Designing a minibinder against an Acinetobacter CdiI immunity protein

A tyrosine on a beta strand marks this site, offering a ring to lean against and a hydroxyl for hydrogen bonding. It belongs to a CdiI immunity protein domain-containing protein from Acinetobacter, and hydrophobic strand residues and charged loops lie nearby.

Target sequence: MGIAIIIYNKQDDIKSFYLGSFSAFFSQINGAKLENMPVFRDLIDNSNNENDFFIENIDLIKFIDEITQLLESYDSIYLSENLRLSLQDFLLFVNGKILDEYKLLIS

Starting binder sequence: MRKMTEEEAIELMDIFEKKFEKIVKDPELKEIGKKFFSSYKDKVKEYIKKGKSPKRVLHTFIKFADKLEKLA

The predicted pose of the binder on its target:
């Protein structure tokens, strides 16, 4: 069972980013300090739900900023190489895009 | 945050299909993809009708759609 970021717009610009199994993801993220990352924290709190969910109203700009800060912090040592690469790929995908046009799903 | 509806799941799968159709030029690969997308939309509808979460079907769909995109 796994968790992924799916981001898309109406112009068929869609991509997914696999974040790992639920257990591996939680283990890594619990090792990192998330006190000032509320969007990332909401993702963690909801990612254990086996029901489908759709994150509307997520502040995509703030989410991107939180991921950037996490990857640049010493706390990134708790993240596996695969998770770091997936988050970096997500940041590369969103770079230069008009974010108001995009929806984000965490599944 | 809320559950994804059937309509939203189908919309997501339609967006992946549109992207695939833009990228792929080979008519045989287009036909393979068309059957794949139709089959997985039917699976999602079936799971929702039965009161089952379509989450695993969507994850499998996304993984396979990514693989098809790389072949294109």
């Amino acid at each position: 069972m796994g968790i992924a970021i799916i981001i898309y717009n109406k112009q068929d610009d869609i991509k997914s980013f696999y974040l790992g199994s639920f257990s591996a993801f939680f283990s890594q993220i619990n090792g990192a300090k998330l006190e000032n990352m509320p969007v990332f924290r909401d993702l963690i709190d909801n990612s254990n739900n086996e029901n489908d969910f759709f994150i509307e109203n997520i502040d995509l700009i703030k989410f991107i900023d939180e991921i950037t800060q996490l990857l640049e912090s010493y706390d990134s040592i708790y993240l596996s190489e695969n998770l770091r690469l997936s988050l970096q790929d997500f940041l590369l995908f969103v770079n230069g895009k008009i974010l108001d046009e995009y929806k984000l799903l965490i599944s | 945050m809320r559950k994804m509806t059937e309509e939203e799941a189908i919309e997501l799968m339609d967006i992946f299909e549109k992207k695939f159709e833009k990228i792929v030029k080979d008519p045989e690969l287009k036909e393979i993809g068309k059957k794949f997308f139709s089959s997985y939309k039917d699976k999602v509808k079936e799971y929702i009708k039965k009161g089952k979460s379509p989450k695993r079907v969507l994850h499998t769909f996304i993984k396979f759609a990514d693989k098809l995109e790389k072949l294109a």

All structures and effects described here come from a structural model, so they are plausible predictions that no measurement has verified. The 72-residue starting binder has no reliably modelled position on the target. Each round makes a pair of swaps in the working design, the best so far, so neither swap is tested alone.

Round 1. The binder's first helix takes two swaps, isoleucine 15 to threonine and phenylalanine 16 to tyrosine. Predicted affinity increases, and the binder now settles into a defined position. Its Thr15 rests against the target's Tyr8, Asp12 and Ile14 and hydrogen-bonds to the backbone of Asn9, while its Tyr16 lies on the target's Ile14. Threonine's methyl and hydroxyl plausibly suit a spot where nonpolar side chains meet backbone. Both swaps enter the working design.

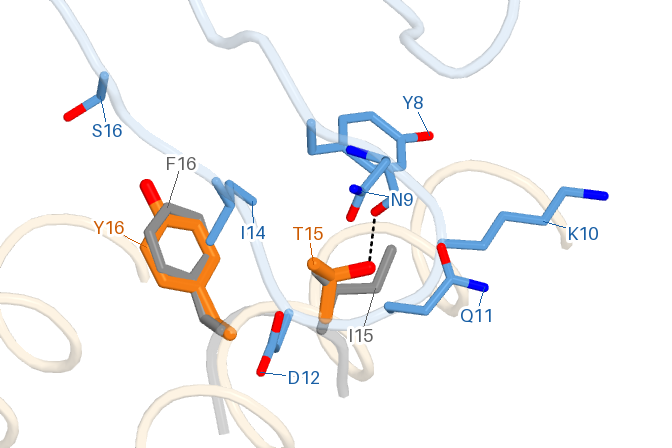
Isoleucine 15 to threonine and phenylalanine 16 to tyrosine, with old side chains gray, new ones orange, and target residues including Tyr8, Asn9 and Ile14 blue. The close-ups each come from a single predicted structure, whose polar contacts are dashed; some don't hold up in repeat predictions, and the text doesn't count them.

Round 2. Swapping lysine 3 to tyrosine in the N-terminal loop and lysine 19 to leucine in the first helix leaves predicted affinity far lower. In the working design, Lys3 touches the target's Asn51, and Lys19 lies along the target's Asp12 and Ile14, hydrogen-bonding to the latter's backbone. Leucine's side chain cannot make that bond, which may help explain why the model no longer places the binder reliably. The pair is dropped.

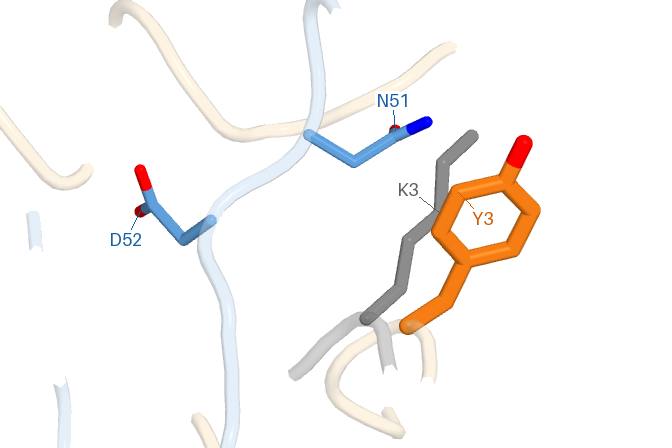
Lysine 3 to tyrosine, beside the target's Asn51 and Asp52.

Round 3. With glutamate 11 to methionine and threonine 15 to alanine, both in the first helix, predicted affinity decreases sharply. The binder's Glu11 normally hydrogen-bonds to the target's Tyr8 and forms salt bridges with Lys10 and Lys103. Methionine lacks the charge for this, and alanine lacks threonine's hydroxyl. Either loss could account for the binder's now uncertain position, and neither swap is kept.

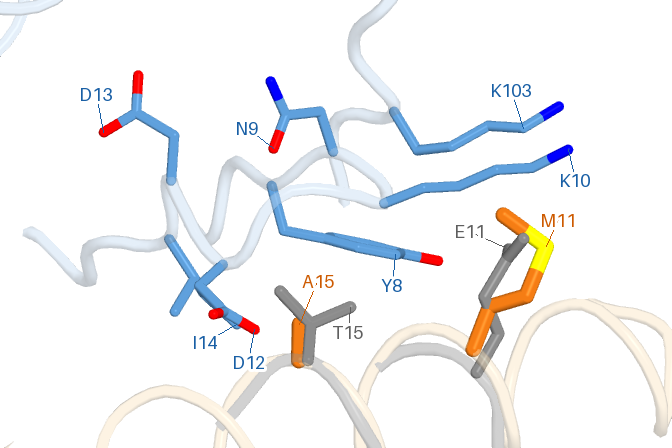
Glutamate 11 to methionine and threonine 15 to alanine, near the target's Tyr8, Asn9, Lys10 and Lys103.

Round 4. Lysine 19 to isoleucine is paired with isoleucine 62 to phenylalanine in the third helix. Predicted affinity is much lower, and no dependable binding mode emerges. Binder position 19 again gives up the amine that can bond to the target's Ile14 backbone. The binder's Ile62 sits against the target's Ile6, where a ring may be too bulky. The working design stands.

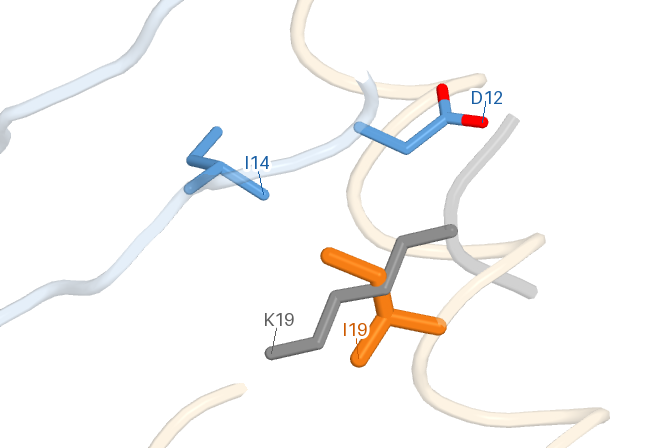
Lysine 19 to isoleucine, next to the target's Asp12 and Ile14.

Round 5. The first helix receives glutamate 8 to leucine and leucine 12 to glutamate, and predicted affinity decreases greatly. Beforehand, the binder's Glu8 leans on the target's Phe54 and its Leu12 on the target's Tyr8. Afterwards the binder has no settled position. A carboxylate at position 12 would be costly to bury against a nonpolar surface, which is a likely cause. Both swaps are discarded.

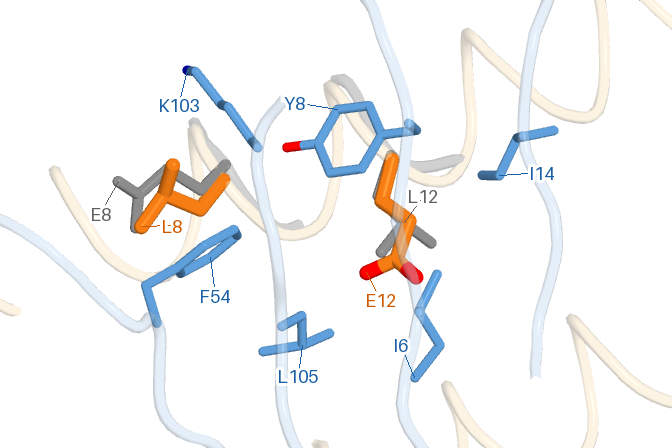
Glutamate 8 to leucine and leucine 12 to glutamate, overlaid on the earlier design's pose beside the target's Tyr8, Phe54 and Leu105.

Round 6. Leucine 12 to lysine comes with lysine 55 to isoleucine in the third helix. Predicted affinity is far lower, and the model cannot fix the binder's position. The positive charge at binder position 12 is probably as unwelcome against the target's Tyr8 as the negative one. The binder's Lys55 lies by the target's Glu50, Asp52 and Ser107, polar surroundings that should suit isoleucine less well. Nothing is carried forward.

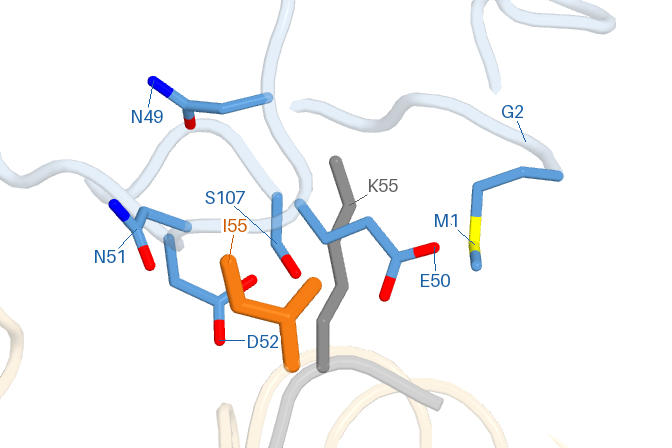
Lysine 55 to isoleucine, overlaid on the earlier design's pose near the target's Glu50, Asp52 and Ser107.

Round 7. The swaps are glutamate 11 to histidine and lysine 55 to methionine. A large decrease in predicted affinity follows, and the binding mode is uncertain. Histidine can hydrogen-bond but cannot replace glutamate's negative charge beside the target's Lys10 and Lys103. Methionine keeps much of lysine's length but has no charge to offer the target's Glu50 and Asp52. Lost charge pairing is a reasonable explanation, and the pair is set aside.

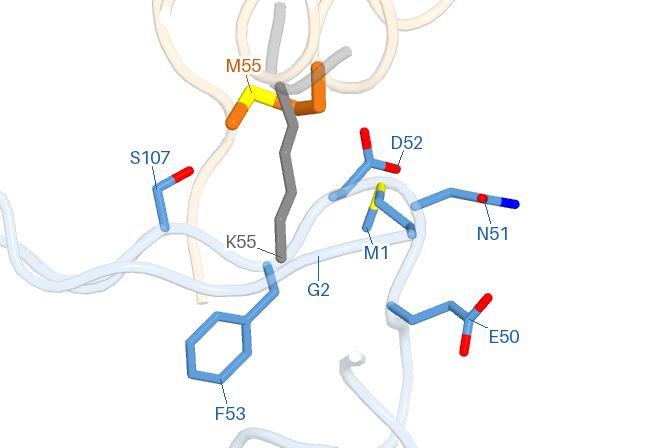
Lysine 55 to methionine, with the target's Glu50, Asp52 and Ser107.

Round 8. Methionine 4 to alanine in the N-terminal loop accompanies alanine 9 to leucine in the first helix. Predicted affinity is far higher. The binder's Ala4 keeps its main-chain hydrogen bond to the target's Asp52 but gives up methionine's contacts with Phe54 and Leu105. Its Leu9 now reaches the target's Leu105, which Ala9 did not. The binder's Leu12 also gains contact with the target's Ile14, and its Tyr16 hydrogen-bonds to the target's Ser16. Covering this hydrophobic spot from the helix instead of the loop may seat the binder better. This becomes the working design.

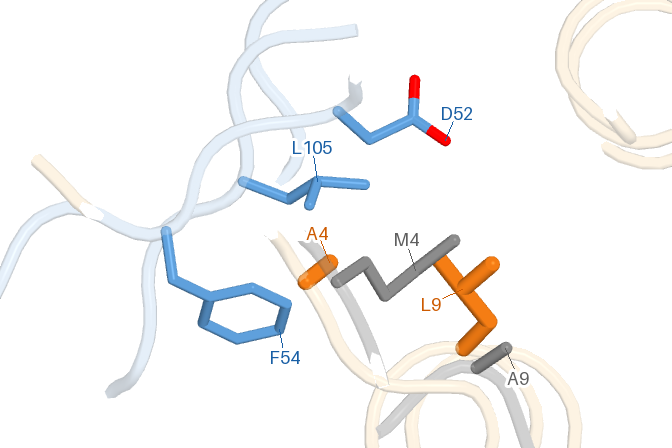
Methionine 4 to alanine and alanine 9 to leucine, against the target's Asp52, Phe54 and Leu105.

Round 9. After lysine 18 to arginine in the first helix and lysine 55 to serine, predicted affinity is lower. The binder's Arg18 forms a salt bridge with the target's Asp12 but loses lysine's hydrogen bond to the Lys10 backbone and its contact with Gln11. Its Ser55 touches the target's Phe53 in place of Met1 and Ser107. The binder's Ala4 and Glu11 also lose their hydrogen bonds to the target's Asp52 and Tyr8, respectively. The new contacts apparently do not compensate, and both lysines stay.

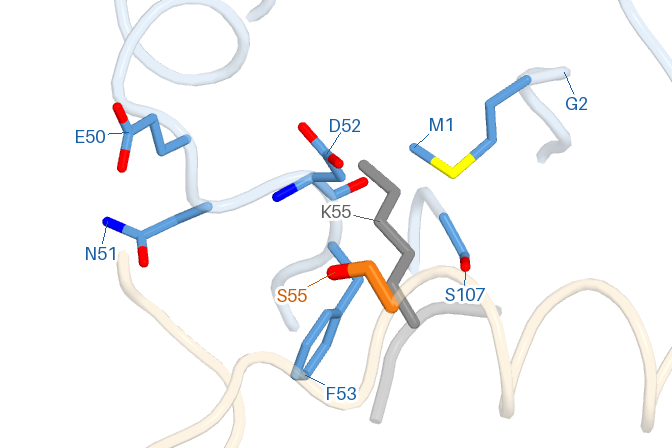
Lysine 55 to serine, among the target's Met1, Phe53 and Ser107.

Round 10. Glutamate 8 to lysine and glutamate 11 to aspartate together bring a steep decrease in predicted affinity. The binder's Lys8 still touches the target's Phe54 and adds a salt bridge to Glu56, but its Asp11 makes no lasting contact. Aspartate has the same charge as glutamate and seems too short to deliver it. The binder shifts, and its Met1 leaves the target's Asp42, Leu43 and Phe53. The working design is unchanged.

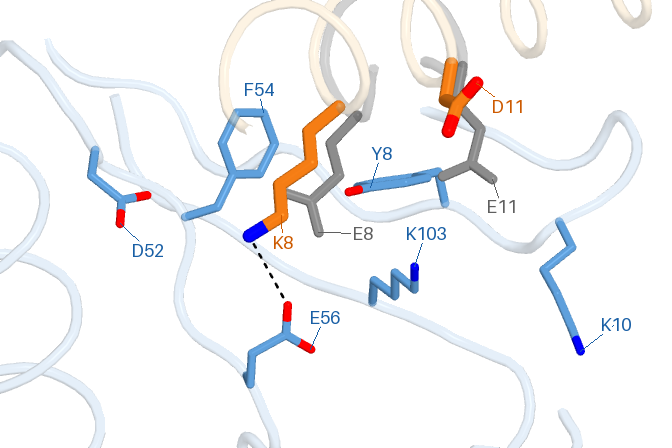
Glutamate 8 to lysine and glutamate 11 to aspartate, near the target's Tyr8, Lys10, Glu56 and Lys103.

Round 11. Glutamate 11 to aspartate is combined with tyrosine 16 to phenylalanine. Predicted affinity is much lower. The binder's Asp11 only grazes the target's Tyr8 and forms no salt bridge, again suggesting that reach matters. Its Phe16 stays on the target's Ile14 but has no hydroxyl for Ser16. Farther away, the binder's Arg2 loses its main-chain hydrogen bond to the target's Phe54. Neither swap is adopted.

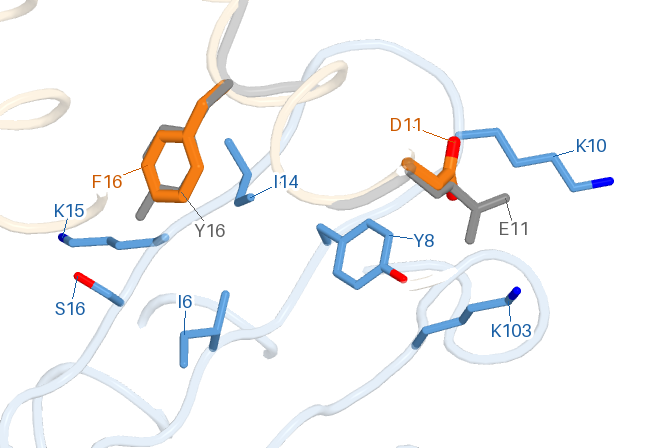
Glutamate 11 to aspartate and tyrosine 16 to phenylalanine, with the target's Tyr8, Ile14, Ser16 and Lys103.

Round 12. The binder takes leucine 12 to methionine and, in the third helix, aspartate 66 to glutamate. Predicted affinity increases. Its Met12 meets the target's Ile6, Tyr8, Ile14 and Leu105, just as leucine does, and its Glu66 brushes the target's Ser16, where aspartate has no stable contact. The backbone of the binder's Glu8 gains a hydrogen bond to the target's Tyr8. Flexible methionine may fit the patch more closely, though such similar contacts explain little. Both swaps join the working design.

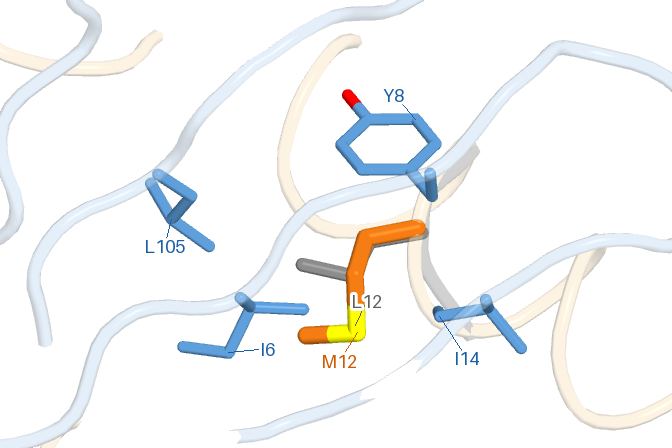
Leucine 12 to methionine, facing the target's Ile6, Tyr8, Ile14 and Leu105.

Round 13. When leucine 9 to methionine is made with isoleucine 62 to glycine, predicted affinity decreases sharply. The binder's Met9 leaves the target's Leu105 and only skims Asp52. Its Gly62 has no side chain to cover the target's Ile6 and may also loosen the third helix, where the binder's His59 loses its hydrogen bond and packing with the target's Ser107. The pair is dropped.

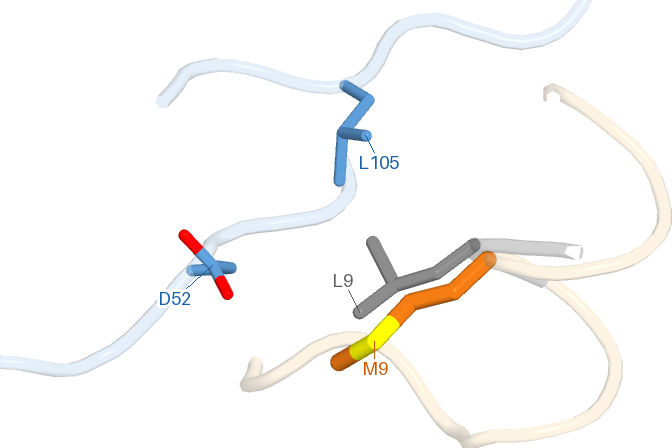
Leucine 9 to methionine, by the target's Asp52 and Leu105.

Round 14. Predicted affinity is lower with leucine 9 to phenylalanine and lysine 19 to alanine. The binder's Phe9 keeps contact with the target's Leu105 and adds Asp52. Its Ala19 still touches the target's Asp12 but neither reaches Ile14 nor bonds to its backbone. The binder's Glu66 gains a hydrogen bond to the target's Ser16, while its Glu8, Tyr16 and His59 lose theirs to the target. The larger ring, the missing lysine or both may disturb the fit, and neither swap is retained.

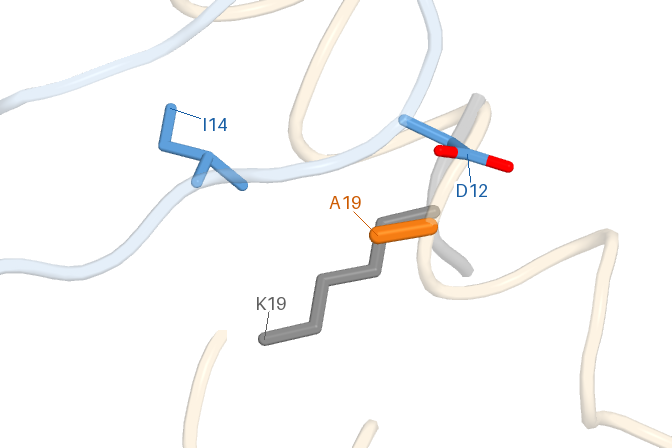
Lysine 19 to alanine, alongside the target's Asp12 and Ile14.

Round 15. Leucine 9 to valine and tyrosine 16 to aspartate make predicted affinity far lower. The binder's Val9 has no persistent contact, probably being too short for the target's Leu105. Its Asp16 loses the bond to the target's Ser16 and puts a charge against nonpolar Ile14. The binder's Thr15 also loses its hydrogen bond to the target's Asn9 backbone. The working design stays as it is.

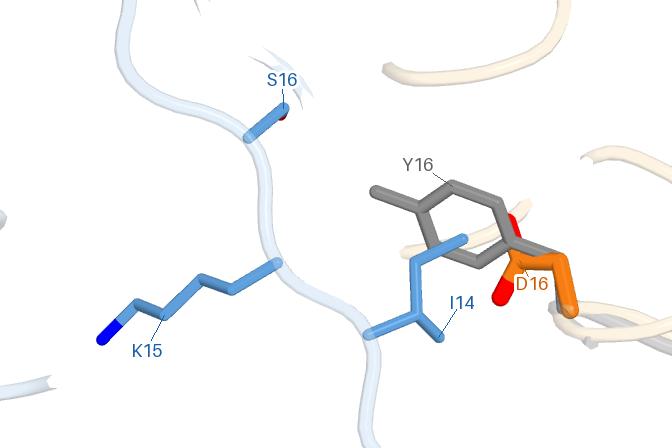
Tyrosine 16 to aspartate, near the target's Ile14, Lys15 and Ser16.

Round 16. With tyrosine 16 to threonine and lysine 18 to arginine, predicted affinity decreases. The binder's Thr16 hardly reaches the target's Ile14 and makes no bond to Ser16, so a hydroxyl on a short side chain seems insufficient. Its Arg18 again trades the bond to the target's Lys10 backbone for a salt bridge with Asp12, and its Met12 slips off the target's Leu105. Both swaps are discarded.

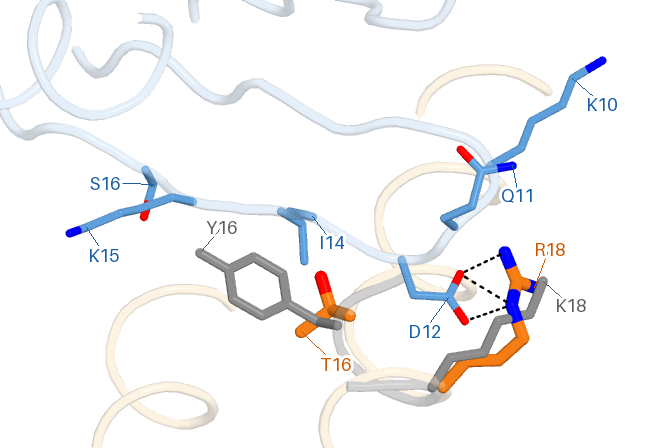
Tyrosine 16 to threonine and lysine 18 to arginine, with the target's Lys10, Asp12, Ile14 and Ser16.

Round 17. Methionine 1 to isoleucine, at the binder's N-terminus, is paired with methionine 12 to lysine. Predicted affinity decreases greatly, and the binder's position becomes uncertain. In the working design, Met1 nestles among the target's Asp42, Leu43, Phe53 and Ile55, with a hydrogen bond from its backbone to Asp42. Branched isoleucine may fit there less well, and Lys12 once more brings charge to the target's hydrophobic patch. The pair is not kept.

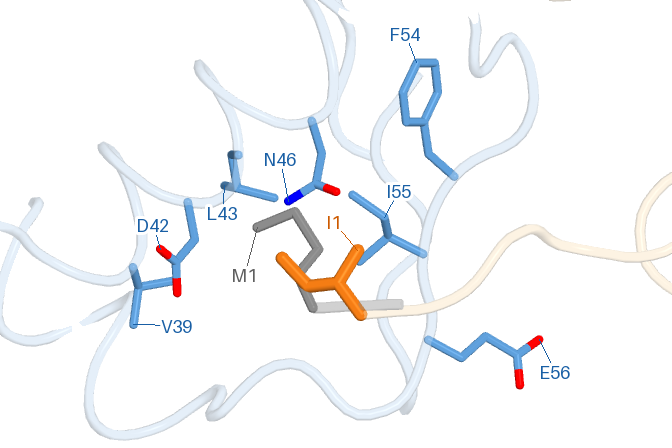
Methionine 1 to isoleucine, near the target's Asp42, Leu43 and Ile55.

The best design overall is the one from round 12. It differs from the start at Ala4, Leu9, Met12, Thr15, Tyr16 and Glu66, has a confidently modelled interface, and has a far higher predicted affinity.

Final binder sequence: MRKATEEELIEMMDTYEKKFEKIVKDPELKEIGKKFFSSYKDKVKEYIKKGKSPKRVLHTFIKFAEKLEKLA

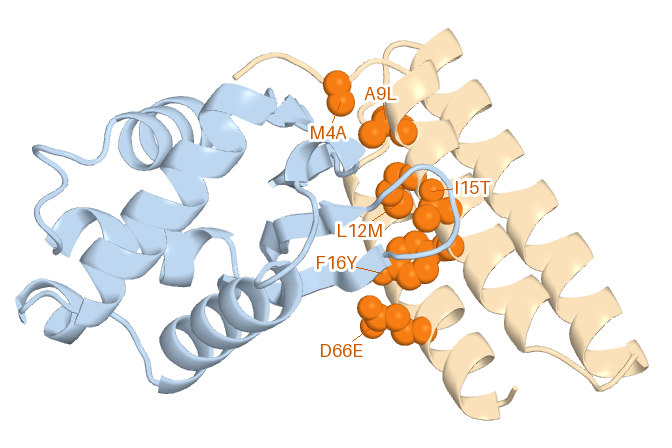
The final complex, with the target pale blue, the binder pale orange, and side chains that differ from the start as orange spheres.

Although no swap is isolated, the predictions favor a binder whose first helix covers the target's Ile6, Tyr8, Ile14 and Leu105 with nonpolar side chains: methionine or leucine at binder position 12 and leucine at 9, supported by Ile62 from the third helix. Around this patch, they favor polar groups with suitable reach. The binder's Glu11 serves the target's Tyr8 and Lys103, and its Tyr16 spans the target's Ile14 and Ser16. Its Thr15, Lys18 and Lys19 bond to the target backbone at Asn9, Lys10 and Ile14, respectively.

The modelled interface also relies on the binder's N-terminus, where Met1 fills a largely hydrophobic niche and Arg2 and the small Ala4 pair through their backbones with the target's Phe54 and Asp52. The binder's Lys55 and His59 meet the target's Ser107. The predictions argue against a charge at binder position 12, a shorter or uncharged side chain at 11, a small one at 16, arginine at 18, and nonpolar replacements for Lys19 or Lys55.